A helical surface crowded with arginine and glutamate poses an awkward chemical problem. Its long, mobile side chains are already well served by water, and only a few nonpolar residues lie among them, so a binder must find surface to bury without stranding a charge. The target here was such a surface, on a DUF5133 domain-containing protein from Streptomyces, and the binder was a nanobody. All structures and outcomes below were computed, and none has been checked by experiment.

Target sequence: MLLPDRNTVERLLRHYRTQEQSVLDGPCDLSVRRRFEDTAYTLCVLMGVRSTAEALVAAERYVATRASL

Starting nanobody: QVQLVESGGGLVQAGGSLRLACIASGRTSSIIAMAWFRQAPGKEREFVAAIRWYAGDTYYGESVKGRFTISRDNAKNTVYLQMNRLKPEDTAVYFCAASSNYGLDVDVESEYQFWGQGTQVTVSS

Predicted starting complex, target first:
Amino acid sequence: MLLPDRNTVERLLRHYRTQEQSVLDGPCDLSVRRRFEDTAYTLCVLMGVRSTAEALVAAERYVATRASL
Amino acid sequence: QVQLVESGGGLVQAGGSLRLACIASGRTSSIIAMAWFRQAPGKEREFVAAIRWYAGDTYYGESVKGRFTISRDNAKNTVYLQMNRLKPEDTAVYFCAASSNYGLDVDVESEYQFWGQGTQVTVSS
Repeated sequence: MLLPDRNTVERLLRHYRTQEQSVLDGPCDLSVRRRFEDTAYTLCVLMGVRSTAEALVAAERYVATRASL
Repeated sequence: QVQLVESGGGLVQAGGSLRLACIASGRTSSIIAMAWFRQAPGKEREFVAAIRWYAGDTYYGESVKGRFTISRDNAKNTVYLQMNRLKPEDTAVYFCAASSNYGLDVDVESEYQFWGQGTQVTVSS
């Protein structure tokens, strides 16, 4: 796929926000941390960038841009 | 499930400055954009400024562009509106708003699900 599915990127962003908050709110089990890391990696792969910070910026801008009609 | 509380409003002379703050609490992980709207007496609510959560992209209404700056502190779940070179026309109740819709048109009032109660800004001549 040359361009990632917009709905998939949006769902991953929502997962990342929820998982990030769970990690920041205190101790959480290893499965939550693993899912958080996996979500971050998947966003990096989908957005074609090296870091989570770059991936979040790119993903947010991608889902905010209206698809060409 | 998201509460927004504005502060920083007040009375100021024309040409002066004010800084508004909006603190979000509750399920803040659902917020992906925050904005300021304002409503002057007898007028419809008008878009002032918006900011996106991760990229920090900012958007301004034409009447405030160059004078107002929106900014955020994600660690504090807080958004600020720096208002410079205030005019009597800026007199209004300023409302903080937040949206959970990634595809939102940032300047459209109905795209925002969460609203503060507003803070009065009065600019005297």

Residues are numbered sequentially along each chain, without an antibody numbering scheme. In the starting model, the binder's CDR1 lay along target R17 and Q21. CDR2 set Y54 against target L13, Y16, R17, L56 and E60, while CDR3 reached target E10, L13, R14 and V63 through Y102. Each mutant was made from the best design so far, called the reference, and compared with it. Changes always refer to the binder.

Once Y54F in CDR2 and N101R in CDR3 were made, the binder was predicted to grip the target far more loosely than the reference did. No reliable pose emerged. Y54 had made a hydrogen bond to target E20, which phenylalanine cannot supply, whereas N101 had no lasting contact. The missing hydroxyl was a plausible cause, though the added arginine could also have contributed.

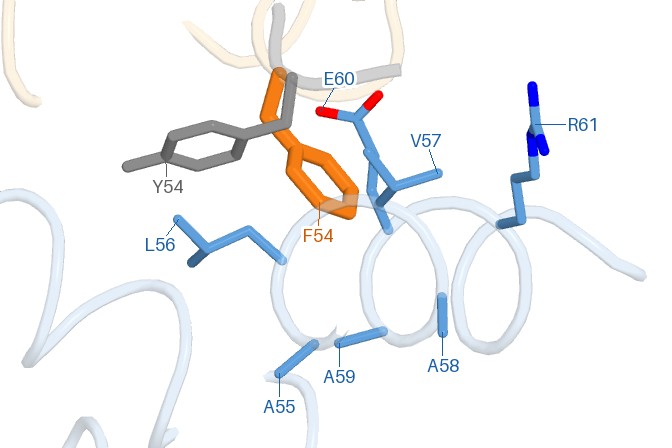
Y54F on the reference pose near target L56, E60 and R61, with the old side chain gray, the new one orange and target residues blue. Throughout, dashed lines are the polar contacts of just the one model drawn; some don't hold up in repeat predictions, and the text doesn't count them.

Carrying S29N in CDR1 and Y54W, the binder was expected to bind far worse than the reference. The model could not place it with confidence. S29 had rested on target Q21, and both replacements added bulk. Tryptophan may have fitted poorly into the tyrosine's space or failed to reach target E20, but the changes were not separated.

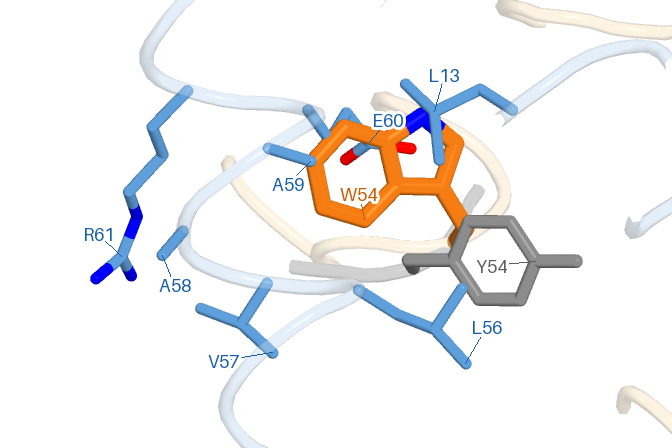
Y54W on the reference pose near target L13, L56 and E60.

With W53H in CDR2 and S100R in CDR3, the predicted affinity rose, and this mutant became the reference. H53 lay against target R17 and kept the backbone hydrogen bond to target E60, as tryptophan had, so a smaller ring sufficed. R100 lacked the serine's backbone bond to target R14 in this model, and binder Y102 lost touch with target V63. These contacts did not explain the gain.

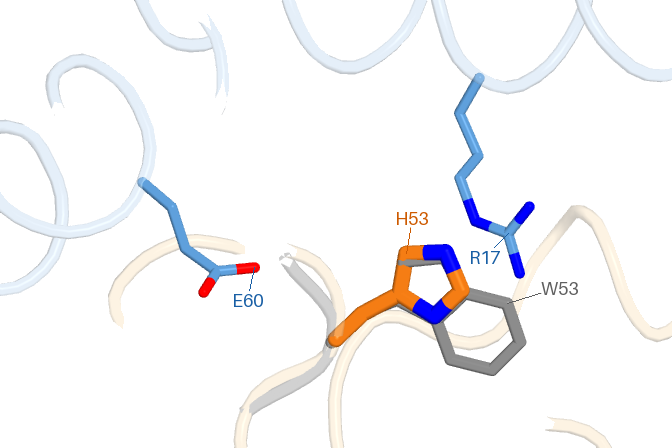
W53H beside target R17 and E60.

The I31Y, D57I and Y102F mutant, changed in all three loops, was a weaker predicted binder than the reference. Y31 kept the backbone bond to target R17, and F102 added R17 to its contacts with target E10, L13 and R14. However, I57 merely leaned on target R61 where aspartate had formed a salt bridge, and binder A55 lost contact with that arginine. The lost charge pair may have outweighed the added packing.

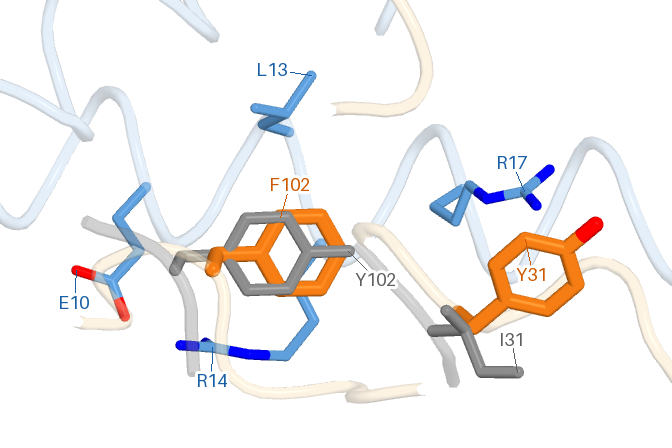
Y102F and I31Y with target E10, L13, R14 and R17.

Once I31M and the CDR3 change G103D were made, the modelled grip was far looser than that of the reference, with no dependable pose. I31 had bonded to target R17 through its backbone, which methionine could in principle also do. G103 had just grazed target V63 and A64, so aspartate may have crowded a charge against nonpolar groups or restricted the loop.

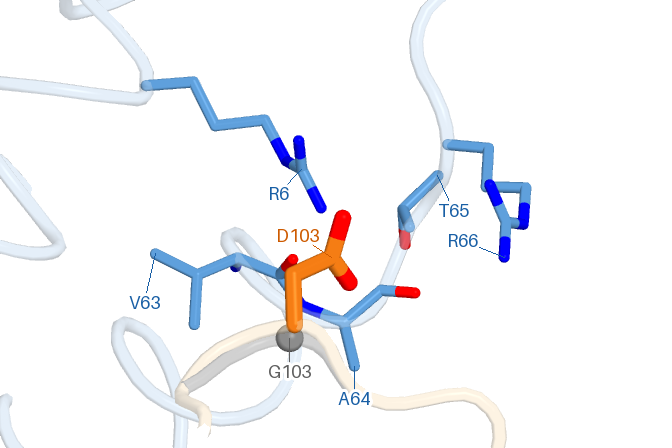
G103D on the reference pose near target R6, V63 and A64.

Carrying T28K, A55S and Y102I, again a change in each loop, the binder was predicted to bind better than the reference and replaced it. S55 kept the backbone bond to target E60 and added a further hydrogen bond to it, as a small hydroxyl beside a carboxylate can, while giving up contact with target V57. I102 covered target E10, L13 and R14 without a ring. K28 only brushed target Q21 here, lacking the threonine's backbone bond to target R17. The serine offered the clearest rationale, but the credit belonged to the set.

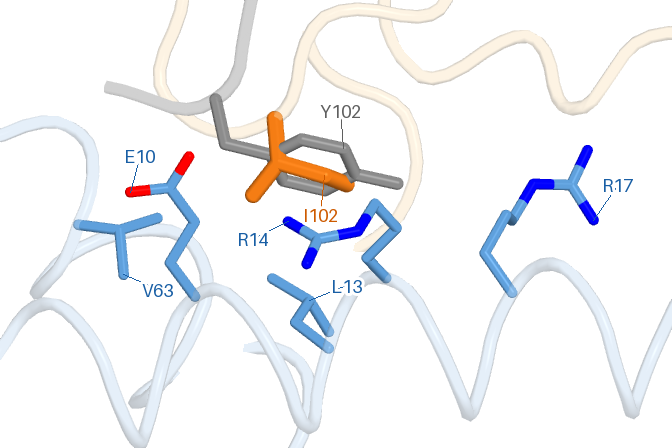
Y102I among target E10, L13, R14, R17 and V63.

With Y54F and D57S, both in CDR2, the computed affinity fell steeply and no convincing pose remained. The pair removed the hydroxyl that bonded to target E20 and the carboxylate that paired with target R61. Phenylalanine at 54 had now fared badly alongside different partners, which strengthened the case for the hydroxyl without proving it.

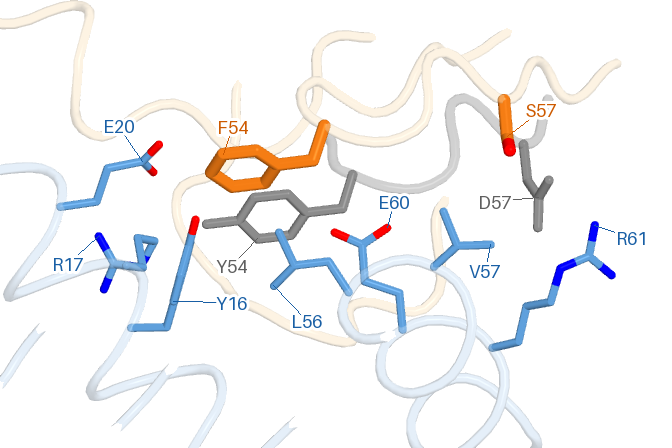
Y54F and D57S with target Y16, R17, E20, E60 and R61.

The I102V mutant, set against the reference, was a far weaker binder in the prediction. It had no well-defined pose, and this single change was responsible. Isoleucine had lain against target L13 and the side chains of target E10 and R14. Valine is similarly branched but a carbon shorter, so it probably could not fill that space.

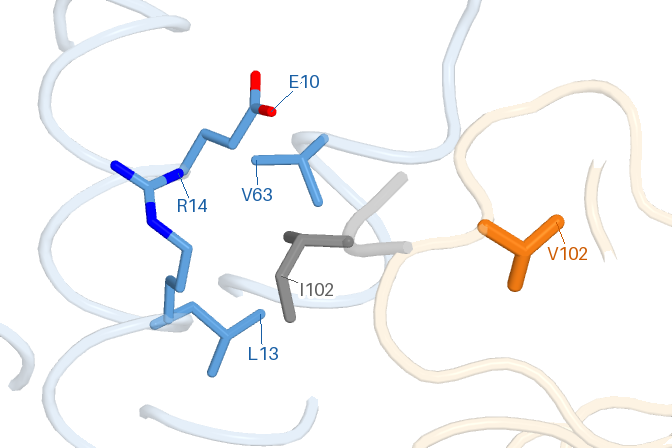
I102V on the reference pose near target E10, L13, R14 and V63.

Once S29T and H53E were made, the binder was expected to hold the target far more loosely than the reference did. T29 gained a backbone bond to target R17 and a hydrogen bond to target Q21, but E53 nearly let go of target R17 and E60. Binder Y54 exchanged its hydrogen bond to target E20 for one to R17, and binder R52 left target A64. A carboxylate so near target E60 may have been repelled, disturbing CDR2 more than the CDR1 gains could repay.

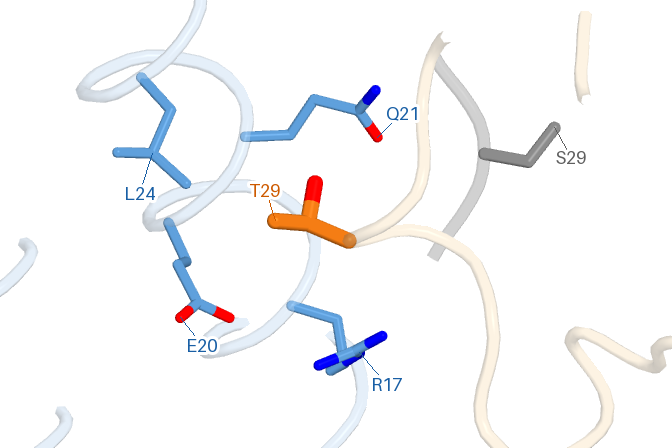
S29T near target R17, E20 and Q21, with the old binder laid onto the new pose.

Carrying R27I in CDR1 and I102L, the binder was predicted to bind about like the reference, which was retained. Neither residue at 27 made a persistent contact. Leucine met target E10, L13 and R14 as isoleucine had, although binder R52 lost target A64. Size appeared to matter more than branching at 102.

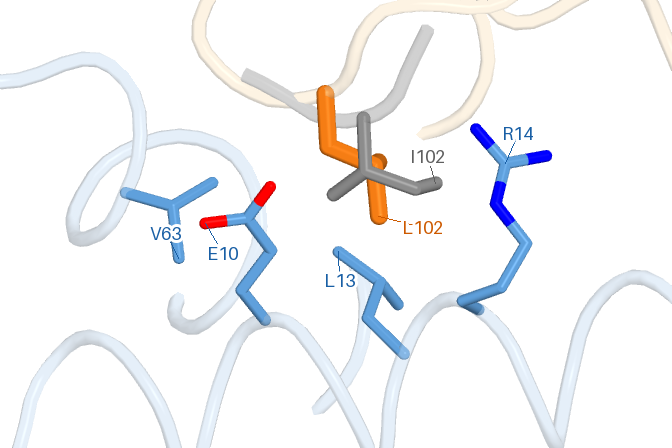
I102L among target E10, L13, R14 and V63.

With H53W and the CDR3 change D105E, the predicted affinity dropped sharply, and the binder found no trustworthy pose. H53 had contacted target R17 and E60, and D105 had formed a salt bridge with target R66. Tryptophan had been accommodated in the starting design, so its bulk alone was an incomplete explanation. It may have suited the altered loops less well, or the longer acid may have upset CDR3.

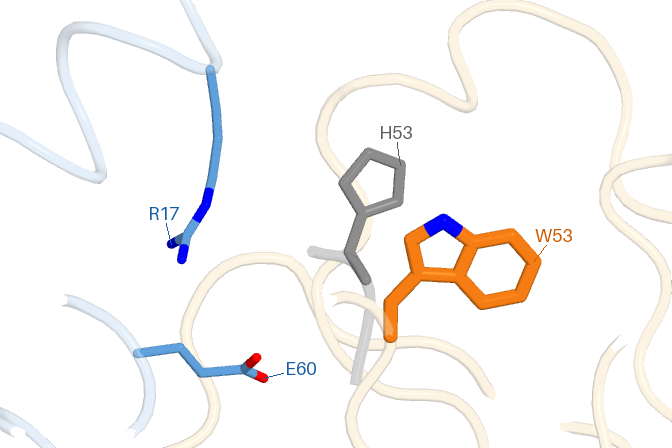
H53W beside target R17 and E60.

The V106P mutant, changed only in CDR3, was a stronger predicted binder than the reference and took its place. Neither valine nor proline held a contact with the target. Elsewhere, binder S29 gained a backbone bond to target R14 and binder R52 lost target A64. Proline restricts the backbone, so it may have acted indirectly by steadying the loop in a useful shape.

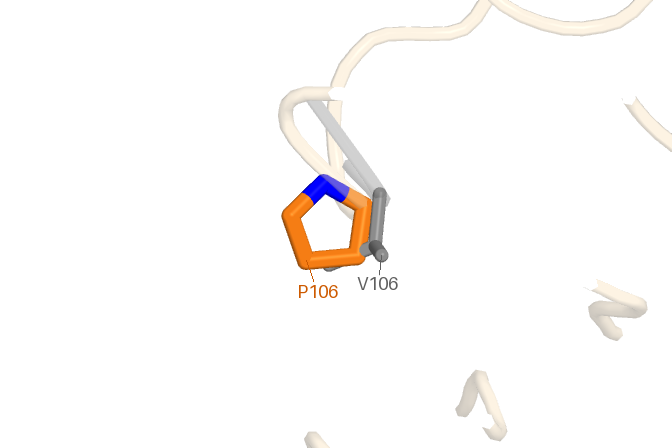
V106P, with no target residue close enough to be drawn.

Once H53Y and I102K were made, the computed grip was far looser than that of the reference, and the binder's position became uncertain. In the new reference, I102 touched target V63 as well as E10, L13 and R14. Lysine would bring a positive charge beside that nonpolar patch and arginine, a cost that target E10 might not offset. The larger ring at 53 could also have interfered.

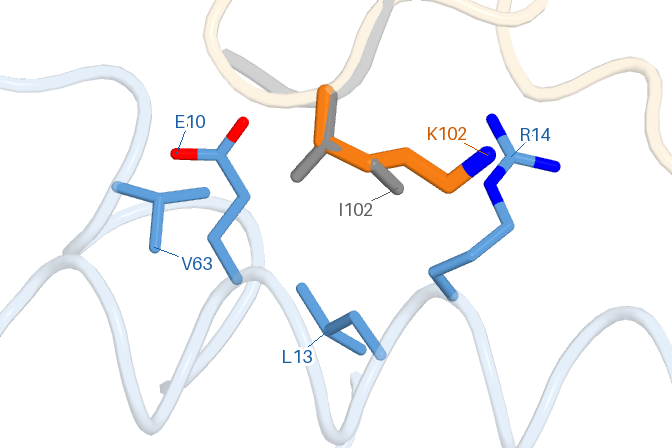
I102K on the reference pose near target E10, L13, R14 and V63.

Carrying S30G in CDR1 and I102L, the binder was modelled as binding worse than the reference. Position 30 stayed peripheral, shifting from target R14 toward R17, and L102 missed target V63. Binder I32 gained contact with target R17, but S29 lost its backbone bond to target R14, and K28 lost one to R17 that it made in this reference. Since leucine had been tolerated earlier, a CDR1 loosened by glycine seemed the likelier cause.

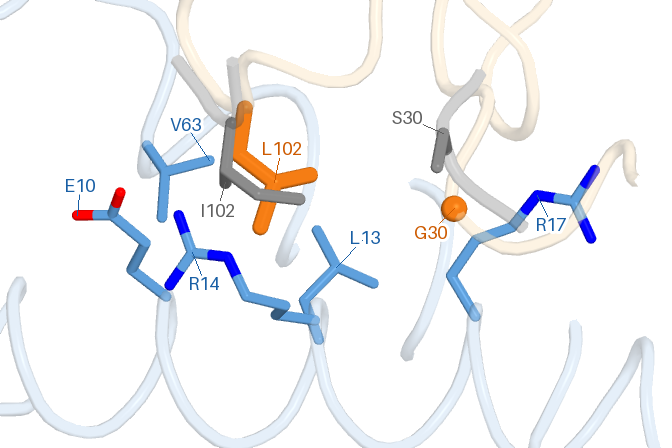
I102L and S30G with target E10, L13, R14, R17 and V63.

With S30T, H53L and D57E, the expected affinity fell a long way, leaving no credible pose. S30 had only skimmed target R14. Leucine removed the flat ring lying on target R17, and glutamate lengthened the acid paired with target R61. Keeping the charge at 57 did not guarantee the geometry, although any of these changes could have been responsible.

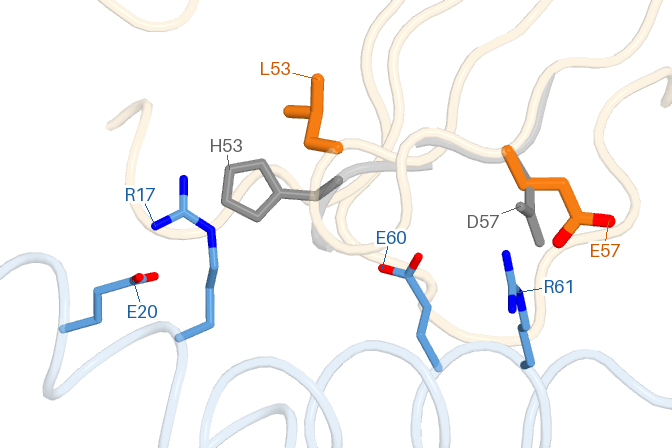
H53L and D57E on the reference pose near target R17, E20, E60 and R61.

The G56L mutant, changed only in CDR2, was predicted to be a weaker binder than the reference. Glycine and leucine alike made only glancing contact with target E60, so the contacts did not account for the loss. Glycine may have allowed a backbone turn that leucine strained.

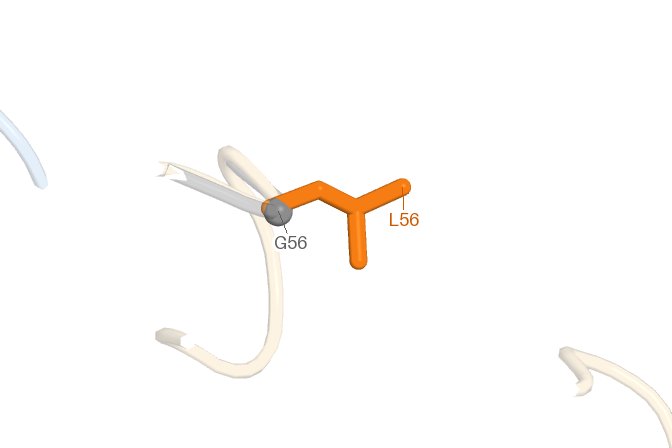
G56L in the binder, with no target residue close enough to be drawn.

Once S29W, R100V and G103W were made, the binder was predicted to grip far more loosely than the reference, without a settled pose. S29 and R100 both made backbone bonds to target R14 in the reference, S29 also touched target Q21, and G103 lay just within reach of target R6, V63 and A64. Large rings in place of such small residues may have blocked that close approach.

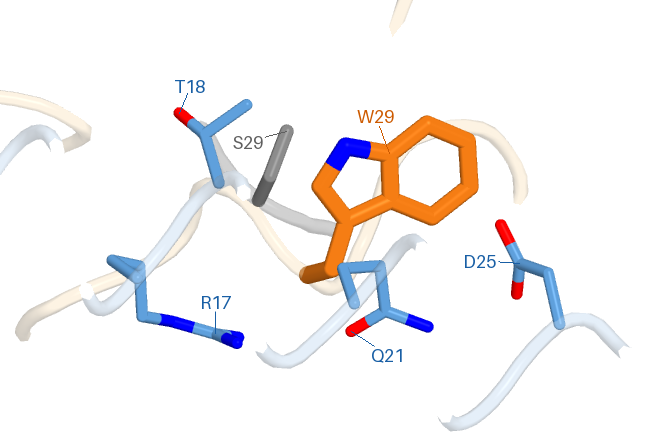
S29W on the reference pose near target R17, T18, Q21 and D25.

Carrying K28D, I31V and G103D, the binder was expected to bind far worse than the reference, and the model could not dock it reliably. K28 and I31 had both held target R17 through the backbone. Aspartate at 103 had again accompanied a large loss, suggesting that nearby target R6 offered little compensation, though the CDR1 changes clouded that inference.

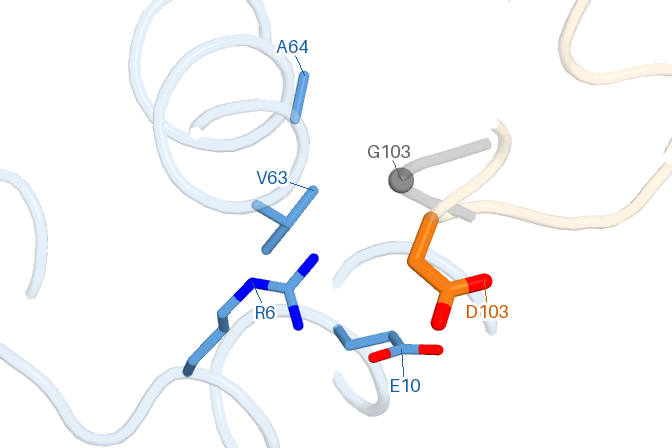
G103D on the reference pose near target R6, E10, V63 and A64.

With Y54N and G103T, the modelled affinity fell heavily and no clear pose was found. Asparagine can form hydrogen bonds, but it lacks both the tyrosine's reach toward target E20 and the ring that lay against target L13, Y16 and L56. Threonine also put a branched side chain where glycine had skirted target V63 and A64. Either could explain the result.

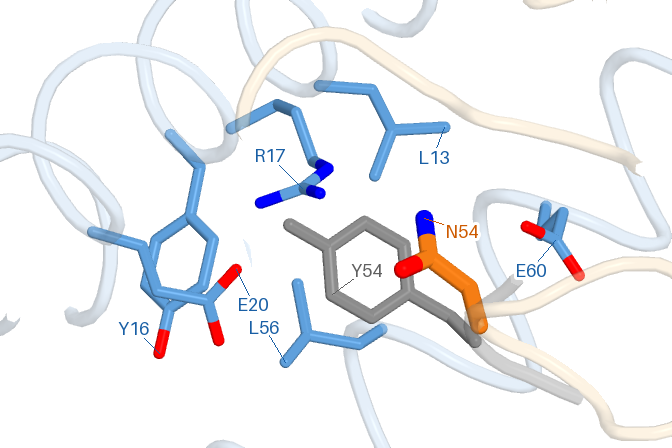
Y54N on the reference pose near target L13, Y16, R17, E20, L56 and E60.

The best design overall was the V106P mutant, which also carried T28K, W53H, A55S, S100R and Y102I. It was predicted to bind far better than the starting nanobody, with a confidently modelled interface.

Final nanobody: QVQLVESGGGLVQAGGSLRLACIASGRKSSIIAMAWFRQAPGKEREFVAAIRHYSGDTYYGESVKGRFTISRDNAKNTVYLQMNRLKPEDTAVYFCAASRNIGLDPDVESEYQFWGQGTQVTVSS

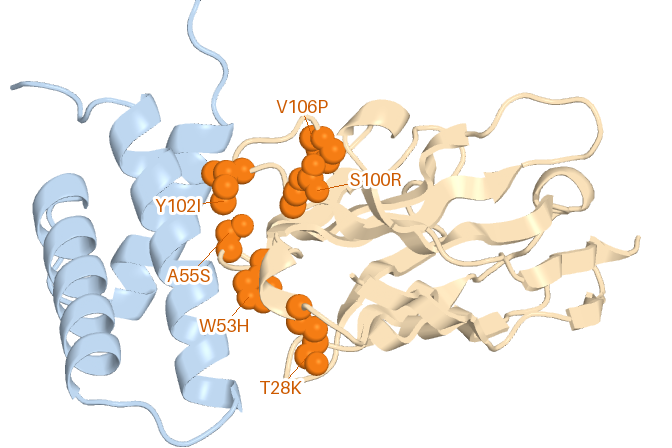
The whole final complex, with the target pale blue, the binder pale orange and side chains that differ from the start as orange spheres.

The predictions favored an interface centered on binder Y54, with its ring against target L13, Y16, R17 and L56 and its hydroxyl reaching target E20. Around it, they favored a compact ring such as histidine at 53 against target R17, a small hydrogen-bonding residue at 55 for target E60, and aspartate at 57 for target R61. Those preferences came from combined changes and remained provisional. Position 102 called for a nonpolar side chain larger than valine, preferably isoleucine, over target E10, L13, R14 and V63.

Much of the remaining recognition ran through the backbone, from binder 28 and 31 to target R17 and from binder 29 and 100 to target R14. Loop shape therefore seemed important, with the predictions favoring proline at 106, glycine at 56 and, less certainly, serine at 30 and glycine at 103. They argued against shortening 102 or enlarging 56, and more tentatively against replacing Y54, putting charge at 53 or 102, or adding bulk at 29 or 103.